# Nanobody variants against an Enterococcus epsilon/PezA domain protein

The surface covered by this nanobody was largely helical, a patch of leucine, isoleucine, methionine and tyrosine side chains bordered by polar groups and a loop. It belongs to an antitoxin epsilon/PezA domain-containing protein from Enterococcus.

Target sequence: MDYKIDYELTAKIEIINEFSYGIYNRLLNYILNNGIDKNGSNLYSAILSTLRRMLSIDLFSYNRGELDKMLIYWKNMNQYINEITDKVKTQPV

Starting nanobody: EVQLVESGGGLVQPGRSLTLSCAASGFTSRLLLMGWYRQAPGKQRELVAAILGELTHYIDSVRGRFTISRDNAKNSIYLQMNSLRPEDTALYYCARVGSSSSSDREKLYWGQGTQVTVSS

The predicted pose of the binder on its target:
Amino acid sequence: MDYKIDYELTAKIEIINEFSYGIYNRLLNYILNNGIDKNGSNLYSAILSTLRRMLSIDLFSYNRGELDKMLIYWKNMNQYINEITDKVKTQPV
Amino acid sequence: EVQLVESGGGLVQPGRSLTLSCAASGFTSRLLLMGWYRQAPGKQRELVAAILGELTHYIDSVRGRFTISRDNAKNSIYLQMNSLRPEDTALYYCARVGSSSSSDREKLYWGQGTQVTVSS
């Protein structure tokens, strides 16, 4: 068993999970708090279902290069979601 | 007012490609959740693809052949349709969740649609 390799991969996986779970919860809360039209639930449900599938993926089956690409992707997505959900909602004056 | 304008439909032979475009205007919300739906004659309208930021979703029958993308500068989304089949024949609609200056609720808005016909 190689502890040093496991630590680096585990740290990447933890960060990926932090971003993906965070995005899921933030989108769900945004939609609940903003009363989004149920007629649009099909479009919204499609995006949430993809996020739920990503949360169930065995990230330990991925190689370092794949995890590096995932980390960049989720980090950028997290920034985007933060920009469009929190700041706009909290500035109604 | 809010507006979604589709373009790019047409008549093509099986195996060919088309790119659909949808330009959005008049929305005040920043959550850009958009997608493409299609409705074939005698069938219910069905979701084809959805996009939010870099996150994309496709139905199984188009996965690997169709690609949804966005251009934030033009407030537009696109659907690149490759390896078209006769069963892809439908009226394609752009859709967006959003709000306008005259409404405080998020709701689903639709374009007028653009026809895609795939036949020999």

At the start, the binder's CDR1 and CDR2 loops gathered around target Ile47, while CDR3 lay along the stretch from target Gly35 to Leu43. All structures and effects on binding were computational predictions, not measurements. Each variant was built on the best design so far, the incumbent, and compared with it. Mutations were always in the binder, and numbering is sequential along each chain.

## Variant 1: Phe32, Tyr33 and Trp52

For this binder, phenylalanine in place of Leu32, tyrosine in place of Leu33 and tryptophan in place of Leu52 were predicted to hinder binding severely. Leu33 and Leu52 had both rested on target Ile47, while Leu32 only grazed target Tyr80. The variant could not be placed reliably, perhaps because three aromatic rings crowded the interface.

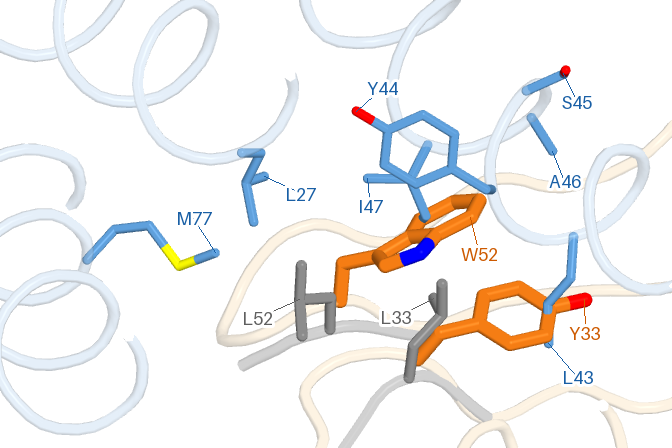
Trp52 and Tyr33 laid onto the incumbent's pose near target Leu27, Tyr44 and Ile47, with old side chains gray, new ones orange and target residues blue. Only one of the repeated predictions is pictured each time, with dashes for its possible hydrogen bonds; the description keeps to bonds found in a majority of the models.

## Variant 2: Asn31, Lys105 and Phe108

Asparagine in place of Leu31, lysine in place of Arg105 and phenylalanine in place of Leu108 made a far poorer predicted binder than the incumbent. The original residues had touched target Tyr30, Gly35 and Leu43, respectively. No dependable pose emerged, and the three effects could not be separated.

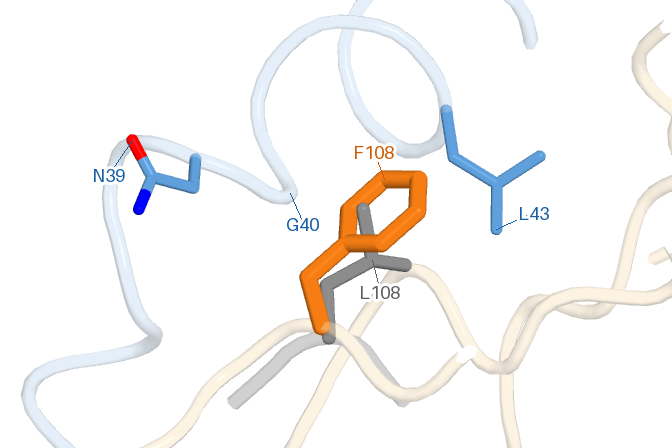
Phe108 laid onto the incumbent's pose beside target Asn39, Gly40 and Leu43.

## Variant 3: Tyr30 and Glu51

Tyrosine in place of Arg30 with glutamate in place of Ile51 was worth a look, because it greatly impaired modelled binding. Neither original residue had made much contact, so the contacts did not explain why the pose became uncertain. A charge at position 51 may have disturbed the nanobody's own packing.

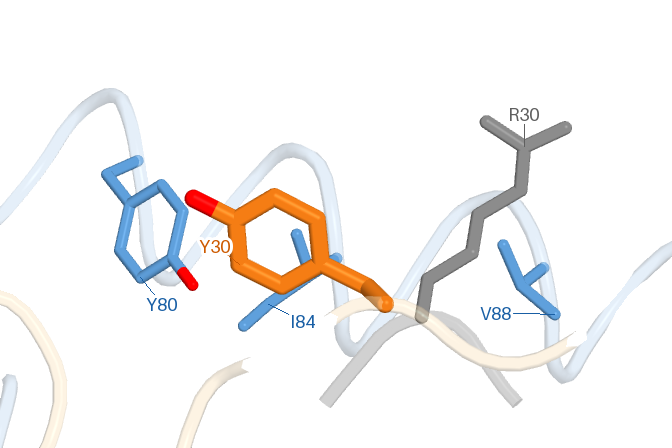
Binder Tyr30 laid onto the incumbent's pose near target Tyr80, Ile84 and Val88.

## Variant 4: Ile31

Isoleucine in place of Leu31 was flagged as probably tighter than the incumbent in the prediction. Ile31 kept the contact with target Tyr30 and added target Ile84, suggesting that its shape suited this hydrophobic spot. Binder Glu54 also reached target Met77, and hydrogen bonds formed from the binder's Thr56 backbone to target Thr50 and from binder His57 to target Ser49. Ile31 was carried forward.

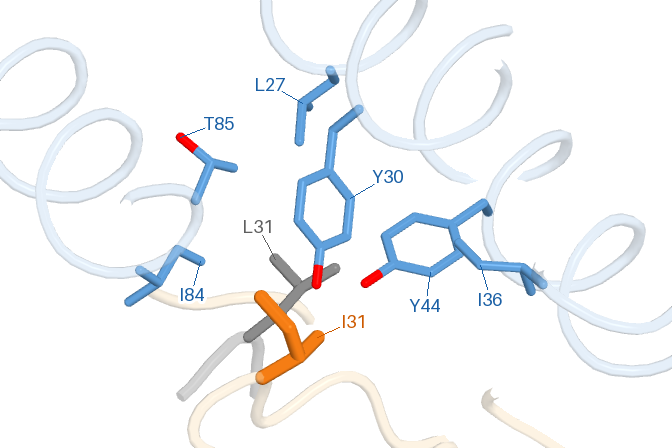
Isoleucine in place of Leu31, among target Leu27, Tyr30, Tyr44 and Ile84.

## Variant 5: Phe55 and Thr107

With phenylalanine in place of Leu55 and threonine in place of Lys107, the binder was expected to bind less readily. Leu55 had nestled against target Ile47, Leu51 and Met77, whereas Lys107 only brushed target Asp37. The new pose was too uncertain to show which mutation was responsible.

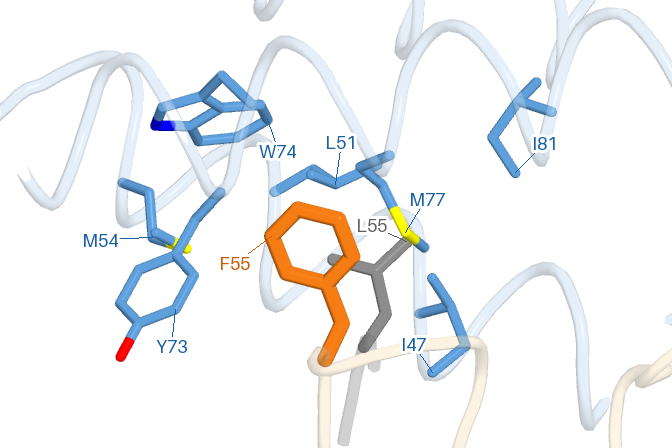
Phenylalanine in place of Leu55, near target Ile47, Leu51 and Met77.

## Variant 6: Phe52 and Asp56

For this binder, phenylalanine in place of Leu52 and aspartate in place of Thr56 hindered predicted binding. Phe52 retained the leucine's contacts with target Leu27, Ile47, Ile81 and Ile84 and added Met77, but position 56 lost its backbone hydrogen bond to target Thr50. Either that loss or the ring's bulk may have outweighed the extra packing.

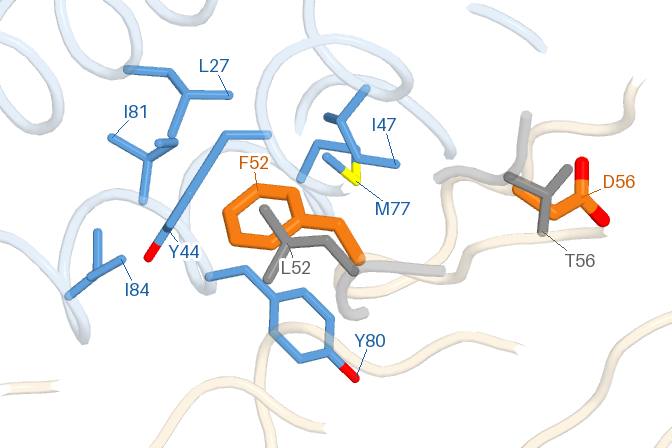
The Phe52 and Asp56 mutations, with target Leu27, Ile47, Met77 and Ile84.

## Variant 7: Tyr56

Tyrosine in place of Thr56 merited a note, because it sharply impaired computed binding. Thr56 had bonded to target Thr50 through its backbone, which tyrosine could in principle also do, yet no reliable pose remained. The small, branched threonine may have helped hold CDR2 in shape.

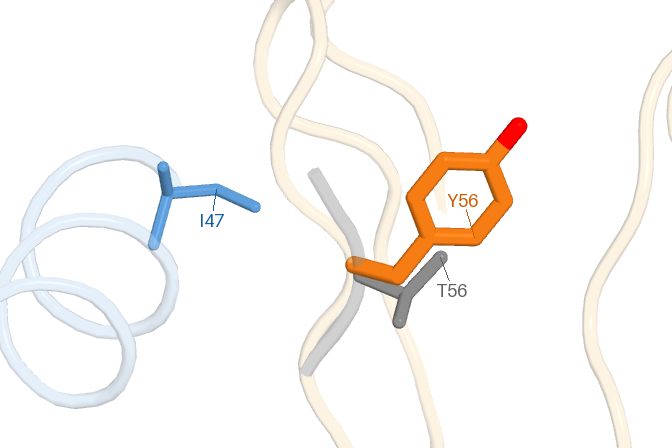
Tyr56 laid onto the incumbent's pose near target Ile47.

## Variant 8: Leu31 and Leu106

Leucine in place of both Ile31 and Glu106 was flagged as probably indistinguishable from the incumbent in predicted binding. Position 31 still touched target Tyr30 and Ile84. Leu106 traded a hydrogen bond to target Tyr30 for packing against that ring and target Asn34, and its backbone bond moved from target Asp37 to Gly35. Gains and losses may have cancelled, and neither mutation was kept.

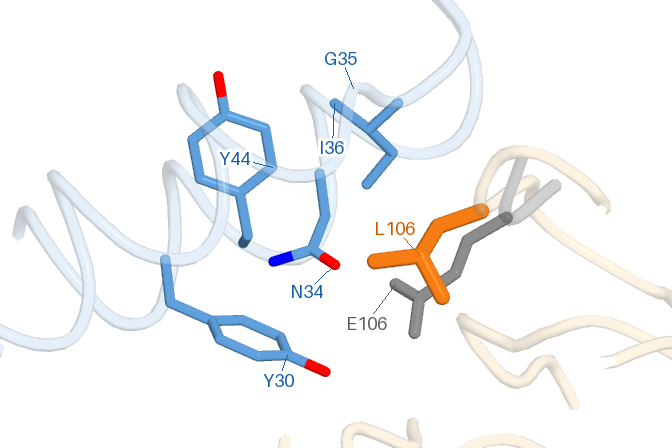
Leucine in place of Glu106, beside target Tyr30, Asn34 and Gly35.

## Variant 9: Lys50

With lysine in place of Ala50, the binder was predicted to engage the target far less readily. The alanine's methyl group had sat against target Leu43 and Ile47. The variant had no trustworthy pose, plausibly because a long, charged side chain could not fit this close, nonpolar site.

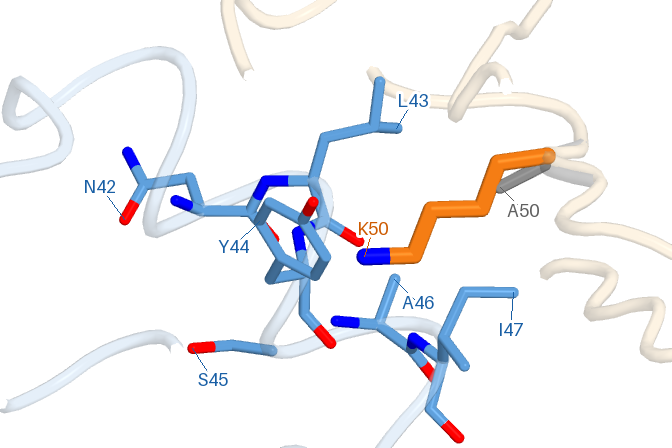
Lys50 laid onto the incumbent's pose near target Leu43, Ala46 and Ile47.

## Variant 10: Asn32, Leu97 and Tyr105

For this binder, asparagine in place of Leu32, leucine in place of Val97 and tyrosine in place of Arg105 hindered modelled binding. Asn32 found no lasting partner, Leu97 left target Leu43 for Ile36 and Tyr44, and Tyr105 shifted from target Asp37 to Gly35. Binder His57 also lost its hydrogen bond to target Ser49, hinting that the disturbance spread to CDR2.

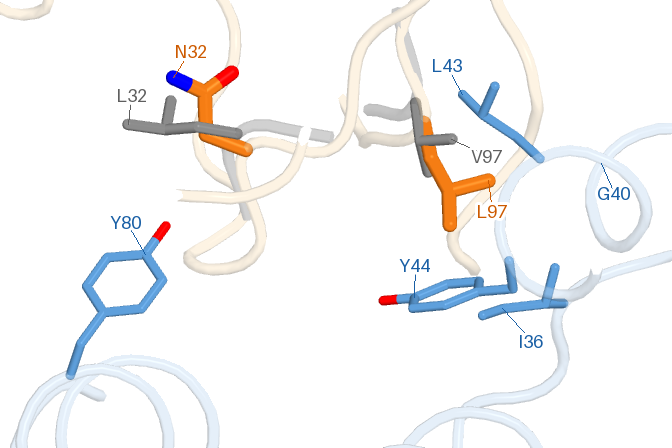
The Leu97 and Asn32 mutations, with target Ile36, Leu43, Tyr44 and Tyr80.

## Variant 11: Leu35 and Ile52

Leucine in place of Gly35 and isoleucine in place of Leu52 gave a much poorer predicted binder than the incumbent. Binder Gly35 had just reached target Leu43 and may have had no room for a side chain. Isoleucine's earlier branching could also have spoiled the fit of position 52 against target Leu27 and Ile47. Without a credible pose, both explanations stayed open.

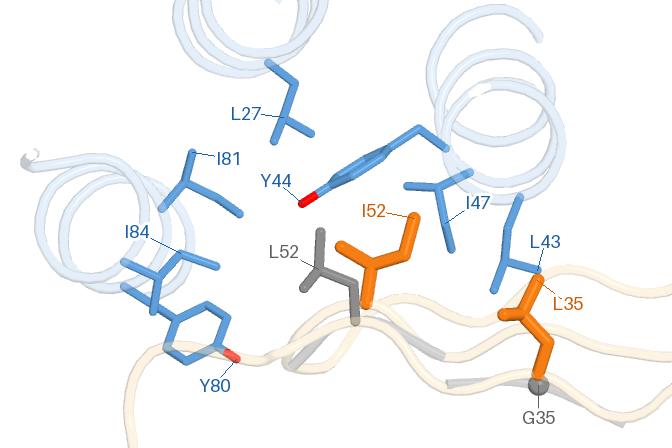
Ile52 and Leu35 laid onto the incumbent's pose near target Leu27, Leu43 and Ile47.

## Variant 12: Ser32, Val33 and Lys99

Serine in place of Leu32, valine in place of Leu33 and lysine in place of Ser99 were worth a look, because together they improved predicted binding. Val33 kept target Leu43 and Tyr44 but released Ile47, Ser32 lightly touched target Tyr44 and Ile84, and position 99 still had no consistent partner. Binder Ile31 moved from target Tyr30 to Tyr80 and Glu83. Smaller side chains may have let CDR1 settle differently, and all three mutations were carried forward.

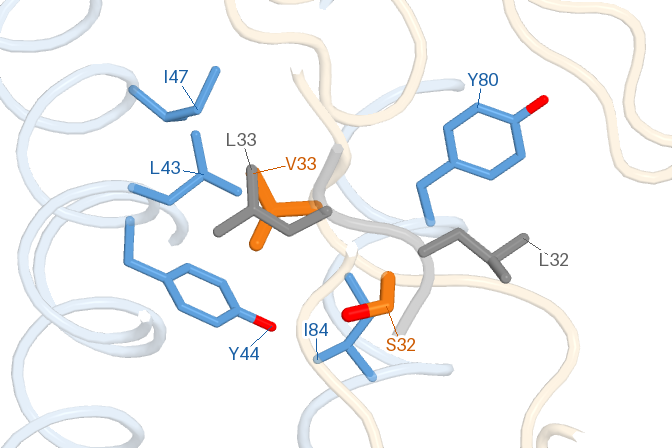
The Val33 and Ser32 mutations, with target Leu43, Tyr44, Ile47 and Ile84.

## Variant 13: Tyr30 and Gln106

Tyrosine in place of Arg30 with glutamine in place of Glu106 was flagged as probably tighter in the modelled complex. The arginine had lacked a steady partner, and the tyrosine only skimmed target Glu83 and Thr90. Gln106 preserved the hydrogen bond to target Tyr30 and added a backbone bond with target Asp37. A neutral amide may sit more easily near that acidic residue, although its effect was not isolated. Both mutations entered the incumbent.

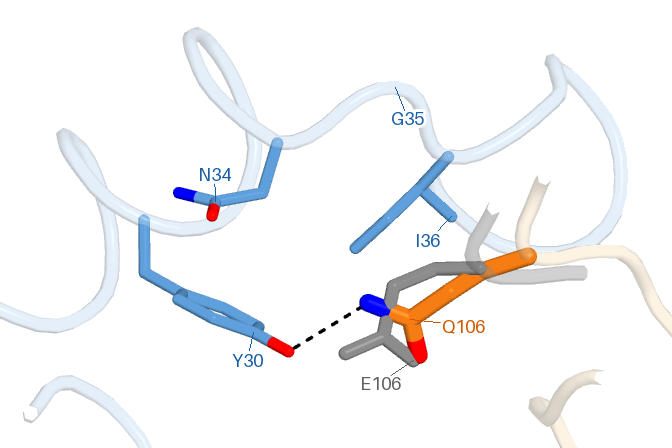
Glutamine in place of Glu106, beside target Tyr30 and Ile36.

## Variant 14: Arg30 and Val53

With arginine in place of Tyr30 and valine in place of Gly53, the binder was expected to bind more readily. The restored arginine now formed a salt bridge with target Glu83. Val53 exchanged glycine's backbone hydrogen bond to target Tyr80 for packing against that ring and target Met77. Charge pairing, nonpolar burial or both could have contributed, and this variant became the incumbent.

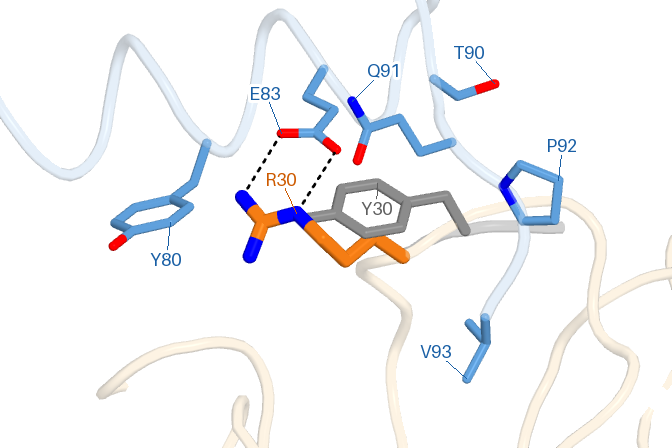
Arginine in place of binder Tyr30, near target Tyr80, Glu83 and Thr90.

## Variant 15: Ile27 and Tyr105

For this binder, isoleucine in place of Phe27 and tyrosine in place of Arg105 were computed to be binding-neutral. Position 27 lost its packing and backbone bond with target Val93, while Tyr105 spread over target Gly35, Ile36 and Asp37, a loop the arginine had scarcely touched. One edge may have gained what the other lost, and the incumbent stayed.

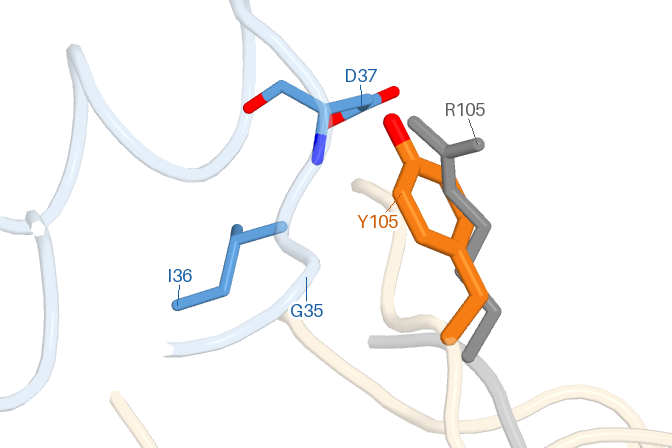
Tyrosine in place of Arg105, beside target Gly35, Ile36 and Asp37.

## Variant 16: Leu33

Leucine in place of Val33 made a poorer predicted binder than the incumbent. The longer side chain regained target Ile47, but binder Ser32 lost its hydrogen bond to target Tyr44, and binder Leu52 lost contact with the same ring. This single reversal supported valine at position 33, probably because it let its neighbours reach the target.

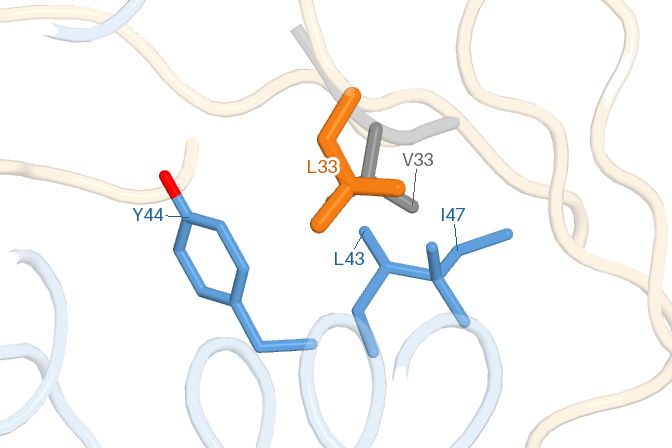
Leucine in place of Val33, with target Leu43, Tyr44 and Ile47.

## Variant 17: Ser30 and Glu106

Serine in place of Arg30 with glutamate in place of Gln106 deserved a look, because it strongly impaired predicted binding. The salt bridge to target Glu83 disappeared, and Glu106 kept its hydrogen bond to target Tyr30 but lost target Ile36 and Asp37. Both mutations made the binder more negative near acidic target residues, a plausible shared cause.

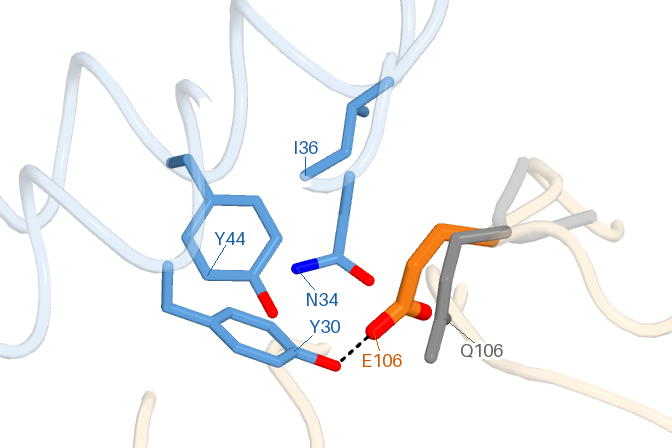
Glutamate in place of Gln106, near target Tyr30, Asn34 and Ile36.

## Variant 18: Phe55

Phenylalanine in place of Leu55 was flagged as probably level with the incumbent in computed binding. The ring kept the leucine's contacts with target Ile47, Leu51, Met54 and Met77 and added Tyr73 and Trp74 without evident benefit, so Leu55 stayed. This tolerance cast suspicion on Thr107 in variant 5, although the surrounding sequence had since changed.

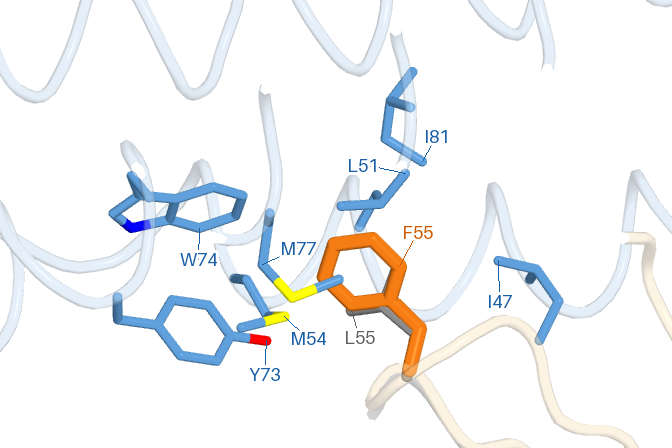
Phenylalanine in place of Leu55, among target Leu51, Met54, Tyr73, Trp74 and Met77.

## The final design and what the target wants

Variant 14 was the best overall, ranking far above the start with a confidently predicted interface. It differed from the starting nanobody by Ile31, Ser32, Val33, Val53, Lys99 and Gln106.

Final nanobody: EVQLVESGGGLVQPGRSLTLSCAASGFTSRISVMGWYRQAPGKQRELVAAILVELTHYIDSVRGRFTISRDNAKNSIYLQMNSLRPEDTALYYCARVGKSSSSDRQKLYWGQGTQVTVSS

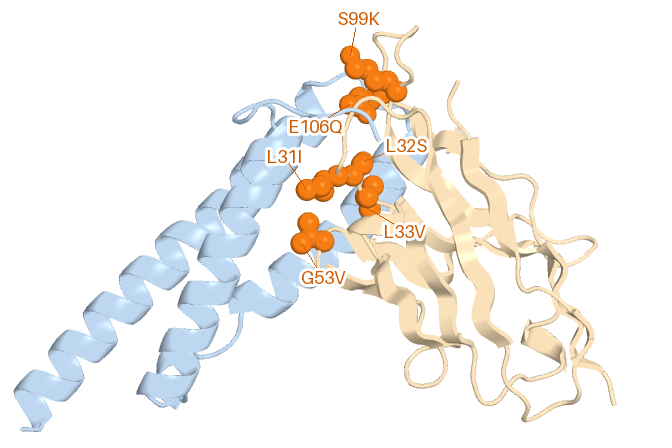
The final complex, with the target pale blue, the binder pale orange and side chains that differ from the start as orange spheres.

The predictions favored compact nonpolar side chains over the target's helices. Binder Ala50, Leu52 and Leu55 surrounded target Ile47, binder Val33 covered target Leu43 and Tyr44, and binder Ile31 and Val53 met target Tyr80. Single mutations supported isoleucine over leucine at 31 and valine over leucine at 33, while position 55 accepted leucine or phenylalanine.

Around that core, the favored designs made hydrogen bonds from binder Ser32, the Thr56 backbone and His57 to target Tyr44, Thr50 and Ser49, respectively. The best also set a positive Arg30 against target Glu83 and a neutral Gln106 against target Tyr30 and Asp37, though both were tested only alongside other mutations.

The predictions argued against lysine at 50 and tyrosine at 56 and, less directly, against replacing Leu52 or making the binder more negative near the target's acidic residues. They favored side chains that fitted with their neighbours over those that simply touched more of the target.